The target was the integrase SAM-like N-terminal domain-containing protein from Nitrososphaerota.

Target sequence: MINQRSVIIFNHAISSESTKTGYLNELKRFKEFYKIRDYDSLTTIEPKKLNIMIEDYIMSRIGKAERSSLNHSLSALDLFFSMNDITLNFKKIKKTQKQSCRC

Starting nanobody, numbered sequentially along its chain: QVQLQESGGGLVQAGGSLRLSCAASGYTDSIINMGWYRQAPGKEREFVAAISRYGTTKYADSVKGRFTISRDNAKNTVYLQMNSLKPEDTAVYYCAALVYRGLLRDYWGQGTQVTVSS

The two are predicted to dock like this:
Amino acid sequence: MINQRSVIIFNHAISSESTKTGYLNELKRFKEFYKIRDYDSLTTIEPKKLNIMIEDYIMSRIGKAERSSLNHSLSALDLFFSMNDITLNFKKIKKTQKQSCRC
Amino acid sequence: QVQLQESGGGLVQAGGSLRLSCAASGYTDSIINMGWYRQAPGKEREFVAAISRYGTTKYADSVKGRFTISRDNAKNTVYLQMNSLKPEDTAVYYCAALVYRGLLRDYWGQGTQVTVSS
């Protein structure tokens, strides 16, 4: 039983025991890829850095994992972080050339 | 949705080069990576190369050192420079985009034929 607060909060969003197990395995794989010891530490990562880490993690699995497996991984990560009040934004931020206001 | 337009395929002699292009249009803001797959006759589709929007690249072992993937973020376009081509590189090359908007989805181009004669 994982007693970390972030995981307890995450599990409240999941009704199926098989989904809890599958998603927890995805979180474990991600955490171990970055050699992070516990799940609560994941929630302290700065969101811009976290987005890059997740995208790089997905890149590490391209060619080894099927698209459905990548989707399962990303779904688990998105749920975990959103339930812990961390919004992942994979939308491309429009390239901002600082527009001087000439109005 | 996302639409992918491939170009640059053709016939080339062994040892030659080709450059493939794939332009993405539509809902491109949520593309997290783009890449290339290929399918030879009678074989399963296999990974060739991919690039993230941050510039991280990955290659299949069979093409490392010969192929280079790159991207132009302003044009939402990825390129595959294929050098030192071998007959075994003959395949239909498909552009792929991985998109996340609350749900992970992949999009595919129609494919472009690359034929390498010996």
């Amino acid at each position: 039983m994982i007693n970390q607060r972030s995981v307890i909060i995450f599990n409240h969003a999941i009704s199926s025991e098989s989904t809890k197990t599958g998603y927890l395995n995805e979180l474990k794989r991600f955490k171990e890829f970055y050699k992070i010891r516990d799940y609560d530490s994941l929630t302290t990562i700065e969101p811009k850095k976290l987005n890059i880490m997740i995208e790089d993690y997905i890149m590490s699995r391209i060619g080894k994992a099927e698209r459905s497996s990548l989707n399962h991984s990303l779904s688990a990560l998105d749920l975990f972080f959103s339930m812990n009040d961390i919004t992942l934004n994979f939308k491309k931020i429009k390239k901002t050339q600082k527009q001087s206001c000439r109005c | 949705q996302v639409q992918l337009q491939e170009s640059g395929g053709g016939l080339v002699q062994a040892g030659g080069s080709l450059r493939l292009s794939c332009a993405a249009s539509g809902y491109t803001d949520s593309i997290i990576n783009m890449g290339w797959y290929r399918q030879a006759p009678g074989k399963e589709r296999e990974f060739v190369a991919a690039i993230s929007r941050y510039g991280t690249t990955k290659y299949a072992d069979s093409v490392k050192g010969r192929f280079t993937i790159s991207r132009d973020n302003a044009k939402n376009t990825v390129y595959l420079q294929m050098n030192s081509l071998k007959p075994e590189d003959t395949a239909v090359y498909y552009c792929a985009a991985l998109v996340y908007r609350g749900l992970l989805r992949d999009y595919w181009g129609q494919g472009t034929q690359v034929t390498v004669s010996s």

Every structure and every effect on binding described here came from computation, not from an experiment.

The first candidate carried D106E, in the binder's CDR3, and it honestly looked like an improvement in predicted binding. D106 had rested against target R67 and formed a salt bridge with it. Glutamate, one methylene longer, kept the packing but showed no bridge in this model, while binder T56 gained packing against target D56. The benefit therefore seemed to come from fit more than from charge pairing. This candidate became the working design.

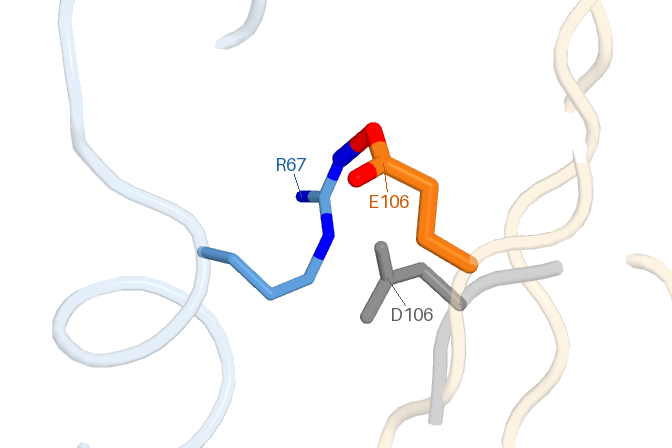
D106E beside target R67, with the old side chain in gray, the new one in orange and target residues in blue. In every panel, a dashed line is a polar contact in that particular model; the text counts only contacts that most of the models share.

As for Y54R, in CDR2, the binder was predicted to end up binding worse. The tyrosine had lain against target I52 and E55. Arginine held on to I52 and formed a salt bridge with target D56, but it left E55, and binder T56 lost both its hydrogen bond and its packing with D56. The new charge pair apparently did not repay the loss of the ring and the disturbance next door.

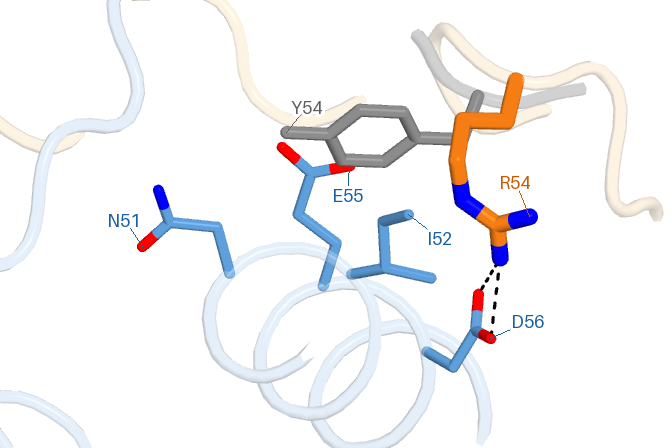
Y54R with target N51, I52, E55 and D56.

A50N, also in CDR2, was checked in silico and looked like a severe downgrade. The alanine's methyl group had sat against target M59, and with asparagine no reliable complex emerged. A larger, polar amide was probably a poor match for a close, nonpolar contact.

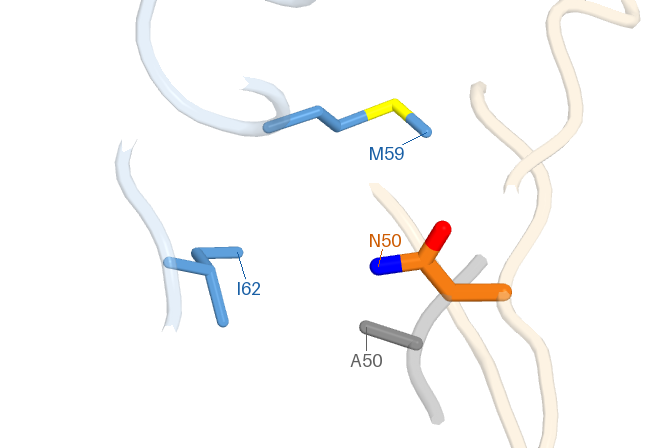
A50N with target M59 and I62.

L104F, in CDR3, rendered the binder neither more nor less potent in the prediction. Leucine had touched target R67, L70, N71 and L74, with a backbone hydrogen bond to N71. Phenylalanine kept only L74 of these and reached target D78, L88 and F90 instead. Binder A50, K58 and L98 gained contacts, while binder T56 lost its hold on target D56 and binder Y100 left target L74. The gains and losses seemed to cancel, and the working design kept its leucine.

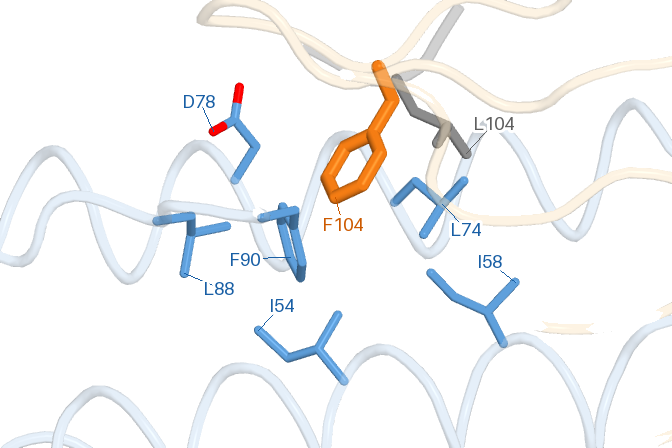
L104F, with the old binder laid onto the new pose, among target residues including L74, D78, L88 and F90.

In comparison to the working design, the binder carrying L98E in CDR3 showed a loss of predicted affinity. Leucine had packed against target I62, whereas glutamate only grazed target I58, I62 and L70, none of which could offer its charge a partner. Binder L103 picked up target N71, but binder L104 lost its packing there and framework F47 came away from target G63. This greasy patch seemed ill suited to a carboxylate.

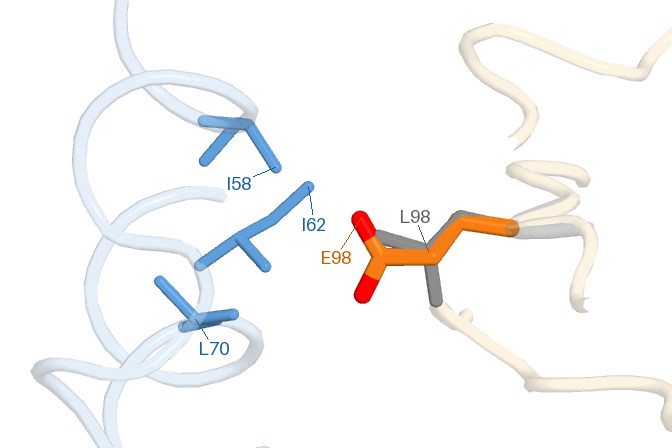
L98E, with the old binder laid onto the new pose, near target I58, I62 and L70.

N33W was tried in CDR1, and binding dropped sharply, per the model. Tryptophan retained the asparagine's contact with target M59 and added target I62, which on its own sounded favorable. However, binder F47, S52 and R53 lost their packing on target G63, M59 and F90, respectively. The bulky indole probably kept its neighbors from settling onto the target.

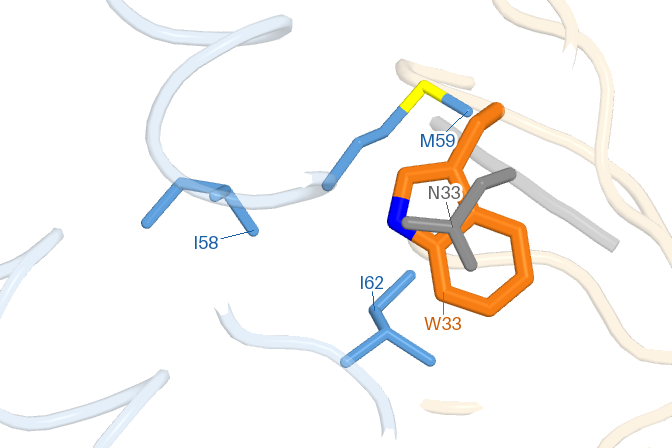
N33W with target I58, M59 and I62.

The S52N mutant, altered in CDR2, looked like a step forward in the prediction. Serine had simply touched target M59. Asparagine preserved that contact and reached far enough to hydrogen bond with target D56. Its neighbors benefited as well: binder R53 gained a hydrogen bond to the backbone of target N89, and binder Y54 gained one to target E55. A small amide seemed to suit this acidic stretch of helix, and S52N joined D106E in the working design.

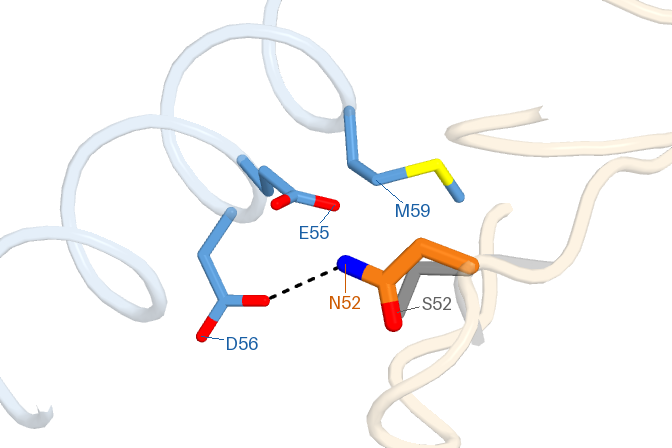
S52N with target E55, D56 and M59.

With G102Q, in CDR3, the modelled binder ended up binding far worse. Glycine had only brushed target S75, and glutamine found no lasting partner. The binder shifted on the target, losing the hydrogen bond from its Y54 to target E55 and the contacts of its T56 with target D56. Glycine allows tight approaches and unusual backbone angles, so its value may have lain in shaping the loop.

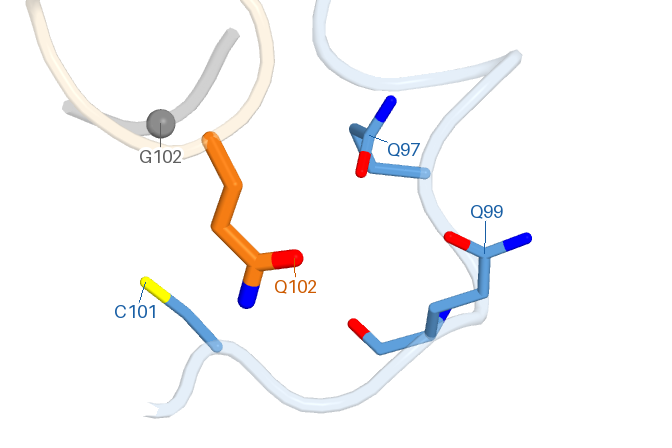
G102Q, with the old binder laid onto the new pose, alongside target Q97, Q99 and C101.

An in silico check of L104D pointed to a major downgrade. The leucine had been nestled against target L70, N71 and L74, and with aspartate the binder could not be placed with any confidence. Since phenylalanine had been tolerated here, the position appeared to need hydrophobic bulk, which a short, charged side chain could not supply.

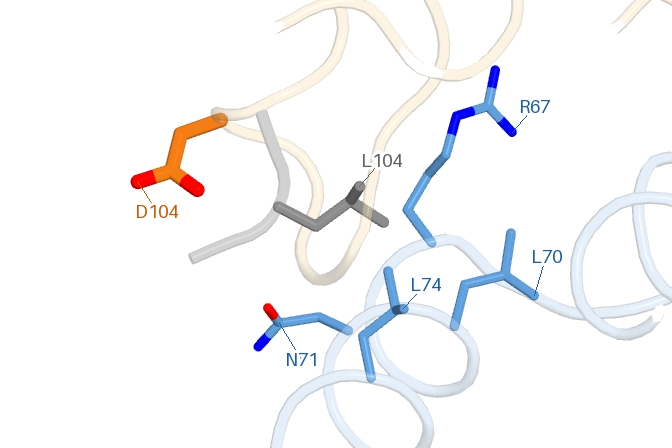
L104D, with the variant laid onto the earlier design's pose, beside target R67, L70, N71 and L74.

Y54V rendered the binder much less potent in the model. Tyrosine had covered target I52 and E55 and hydrogen bonded to the latter, but valine scarcely reached I52, E55 or D56. In CDR1, binder I32 also lost target E55, and binder N33 lost target M59. Being hydrophobic was evidently not enough. Taken with the arginine result, this suggested a need for a broad, flat side chain.

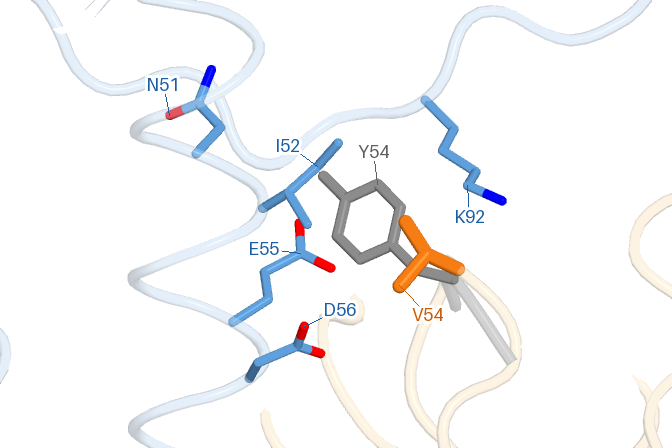
Y54V with target N51, I52, E55, D56 and K92.

Relative to the working design, the binder carrying N52M showed a steep loss of predicted affinity. Asparagine had hydrogen bonded to target D56 while touching target M59, and the methionine variant gave no dependable binding geometry. Methionine could not donate that bond, but serine had managed without it, so the extra length was probably part of the problem.

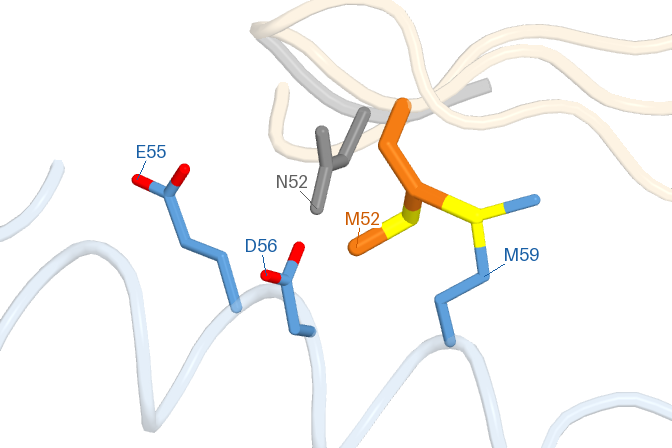
N52M with target E55, D56 and M59.

Y100F was tried in CDR3, and binding held steady, per the model. Both rings packed against target L74, D78 and F90. Removing the hydroxyl removed a hydrogen bond to D78, and binder D29 also lost its packing on target K92, at no evident cost. The ring therefore seemed to do most of the work. The working design retained tyrosine.

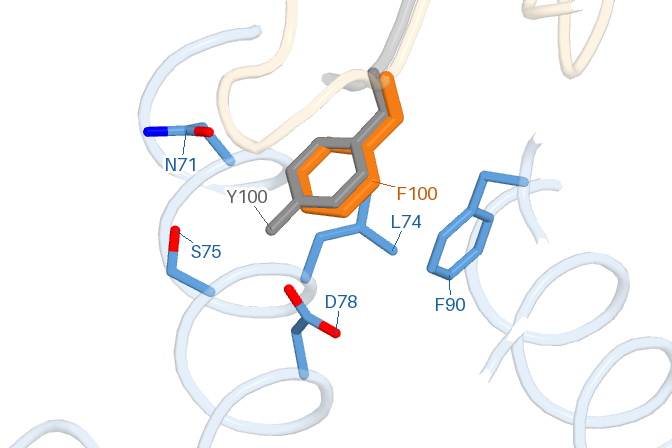
Y100F with target N71, L74, S75, D78 and F90.

Honestly, the I51F mutant, changed in CDR2, looked like a long step backward in predicted binding. Isoleucine had hardly met target M59, and phenylalanine made no stable contact with the target, yet the whole binder repositioned. Binder T28 and Y37 found target K92 and M59, respectively, while binder D29 let go of K92 and binder I32 of target E55. This position usually points into a nanobody's own core, so the larger ring may have distorted the loop's support.

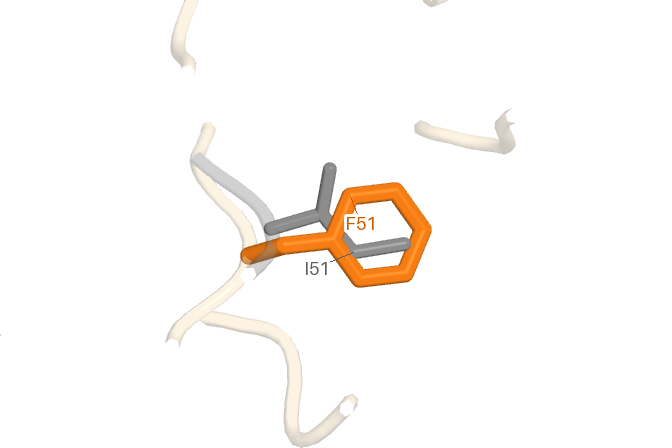
I51F, with the old binder laid onto the new pose and no target residue close enough to be drawn.

As for R53K, in CDR2, the binder was expected to bind far worse. Arginine had formed a salt bridge with target E55, hydrogen bonded to the backbone of target N89 and K91, and leaned on target F90. With lysine, no trustworthy complex was obtained. The charge was unchanged, so what mattered was probably the flat guanidinium group, which could donate hydrogen bonds in several directions and tie the target's helix to its neighboring loop.

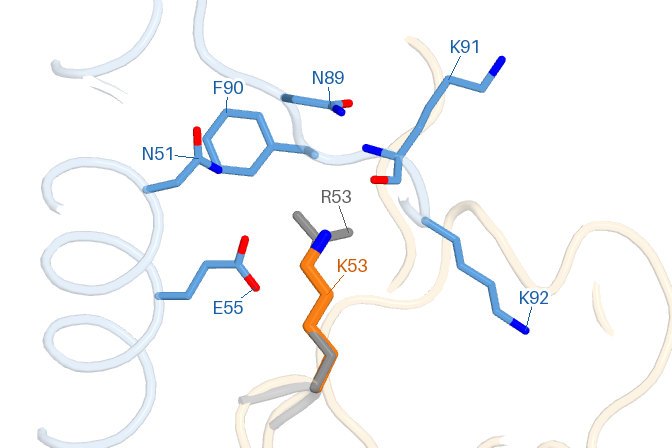
R53K, with the variant laid onto the earlier design's pose, among target residues including E55, N89, F90 and K91.

Checked in silico, the CDR2 mutation T56M looked like a downgrade. Threonine had both packed against target D56 and hydrogen bonded to it. Methionine kept the packing and extended to target M59, but had no hydroxyl to offer. The added nonpolar contact apparently counted for less than a hydrogen bond to the carboxylate.

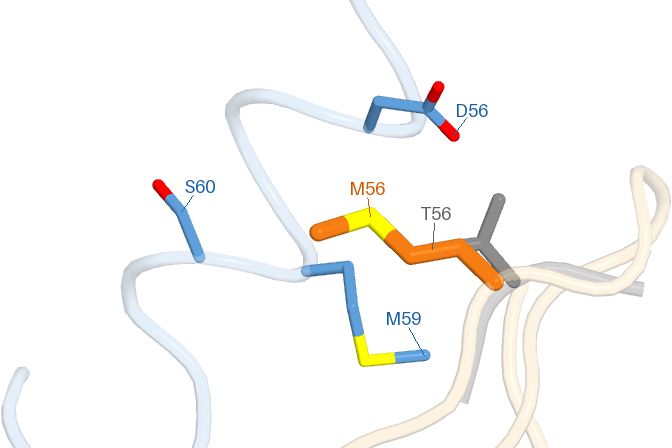
T56M with target D56, M59 and S60.

E106R was predicted to render the binder more potent. In the working design as then modelled, the glutamate packed against target R67 and did form a salt bridge with it. Arginine gave up the bridge and kept the packing, despite placing two positive charges together. Arginines can stack, and each lengthening of this side chain had helped, so reach may have mattered more than charge, although the contacts alone did not explain the gain. R106 was carried into the working design.

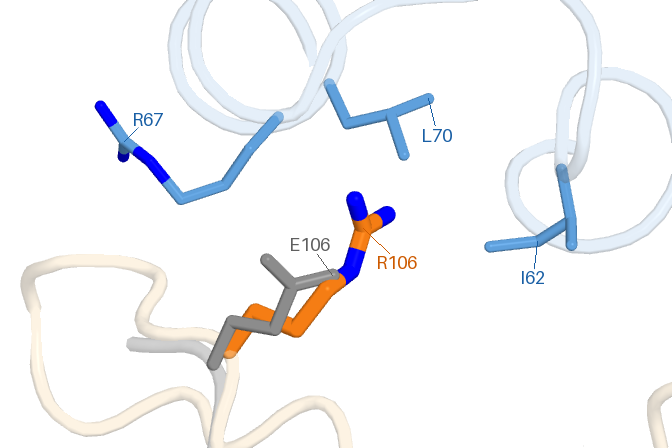
E106R with target I62, R67 and L70.

Against this working design, the binder carrying Y100Q showed a large loss of computed affinity. Tyrosine had spanned target L74, D78 and F90 and hydrogen bonded to D78, whereas glutamine left the binder without a well-defined position. An amide could in principle have replaced the hydrogen bond, but not the aromatic surface. This agreed with the phenylalanine result in pointing to the ring.

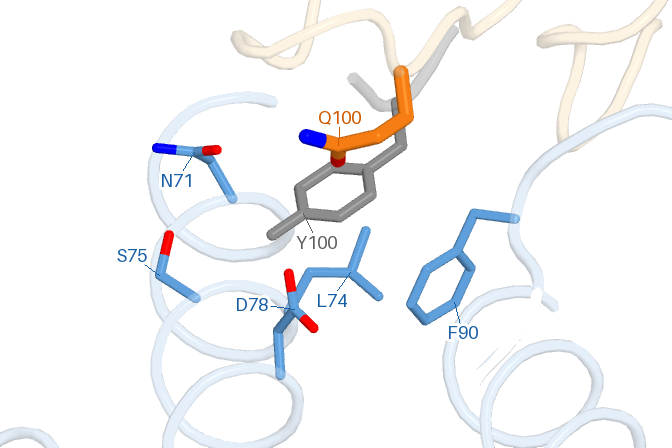
Y100Q, with the variant laid onto the earlier design's pose, beside target N71, L74, S75, D78 and F90.

Y54F was tried, and modelled binding stayed about level. Phenylalanine lost the tyrosine's hydrogen bond to target E55, but still lay across target I52 and E55 and also touched target N51. Since arginine and valine had both fared worse, the aromatic ring seemed to be the important feature and the hydroxyl optional. The working design again kept tyrosine.

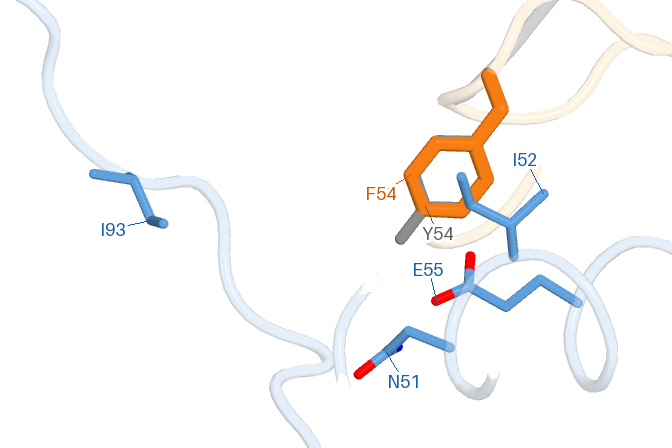
Y54F with target N51, I52, E55 and I93.

The best design overall differed from the start by S52N and D106R, the latter reached by way of glutamate. It was predicted to bind far better than the starting nanobody, and its interface was modelled with confidence.

Final sequence: QVQLQESGGGLVQAGGSLRLSCAASGYTDSIINMGWYRQAPGKEREFVAAINRYGTTKYADSVKGRFTISRDNAKNTVYLQMNSLKPEDTAVYYCAALVYRGLLRRYWGQGTQVTVSS

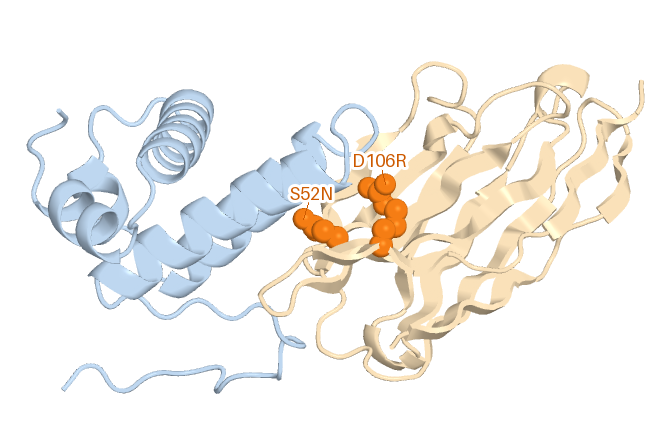
The whole final complex, with the target in pale blue, the binder in pale orange and the side chains that differ from the start as orange spheres.

Taken together, the predictions favored a CDR2 fitted closely to the target helix bearing E55, D56 and M59. That meant arginine at binder position 53 to link target E55 with the N89 to K91 loop, an aromatic ring at 54 over target I52 and E55, and compact hydrogen bond donors, asparagine at 52 and threonine at 56, for target D56. Around target M59, they favored the small alanine at binder position 50 and asparagine over tryptophan at 33.

In CDR3, the predictions favored an aromatic ring at 100 against target L74 and F90, a large hydrophobic side chain at 104 against target L74, and leucine over glutamate at 98. Beside target R67, arginine did best at binder position 106, with no salt bridge needed. They disfavored polar or charged replacements at the hydrophobic contacts, lysine in place of binder R53, and added bulk at binder positions 33, 50, 51 and 102, even where the original residue had hardly touched the target.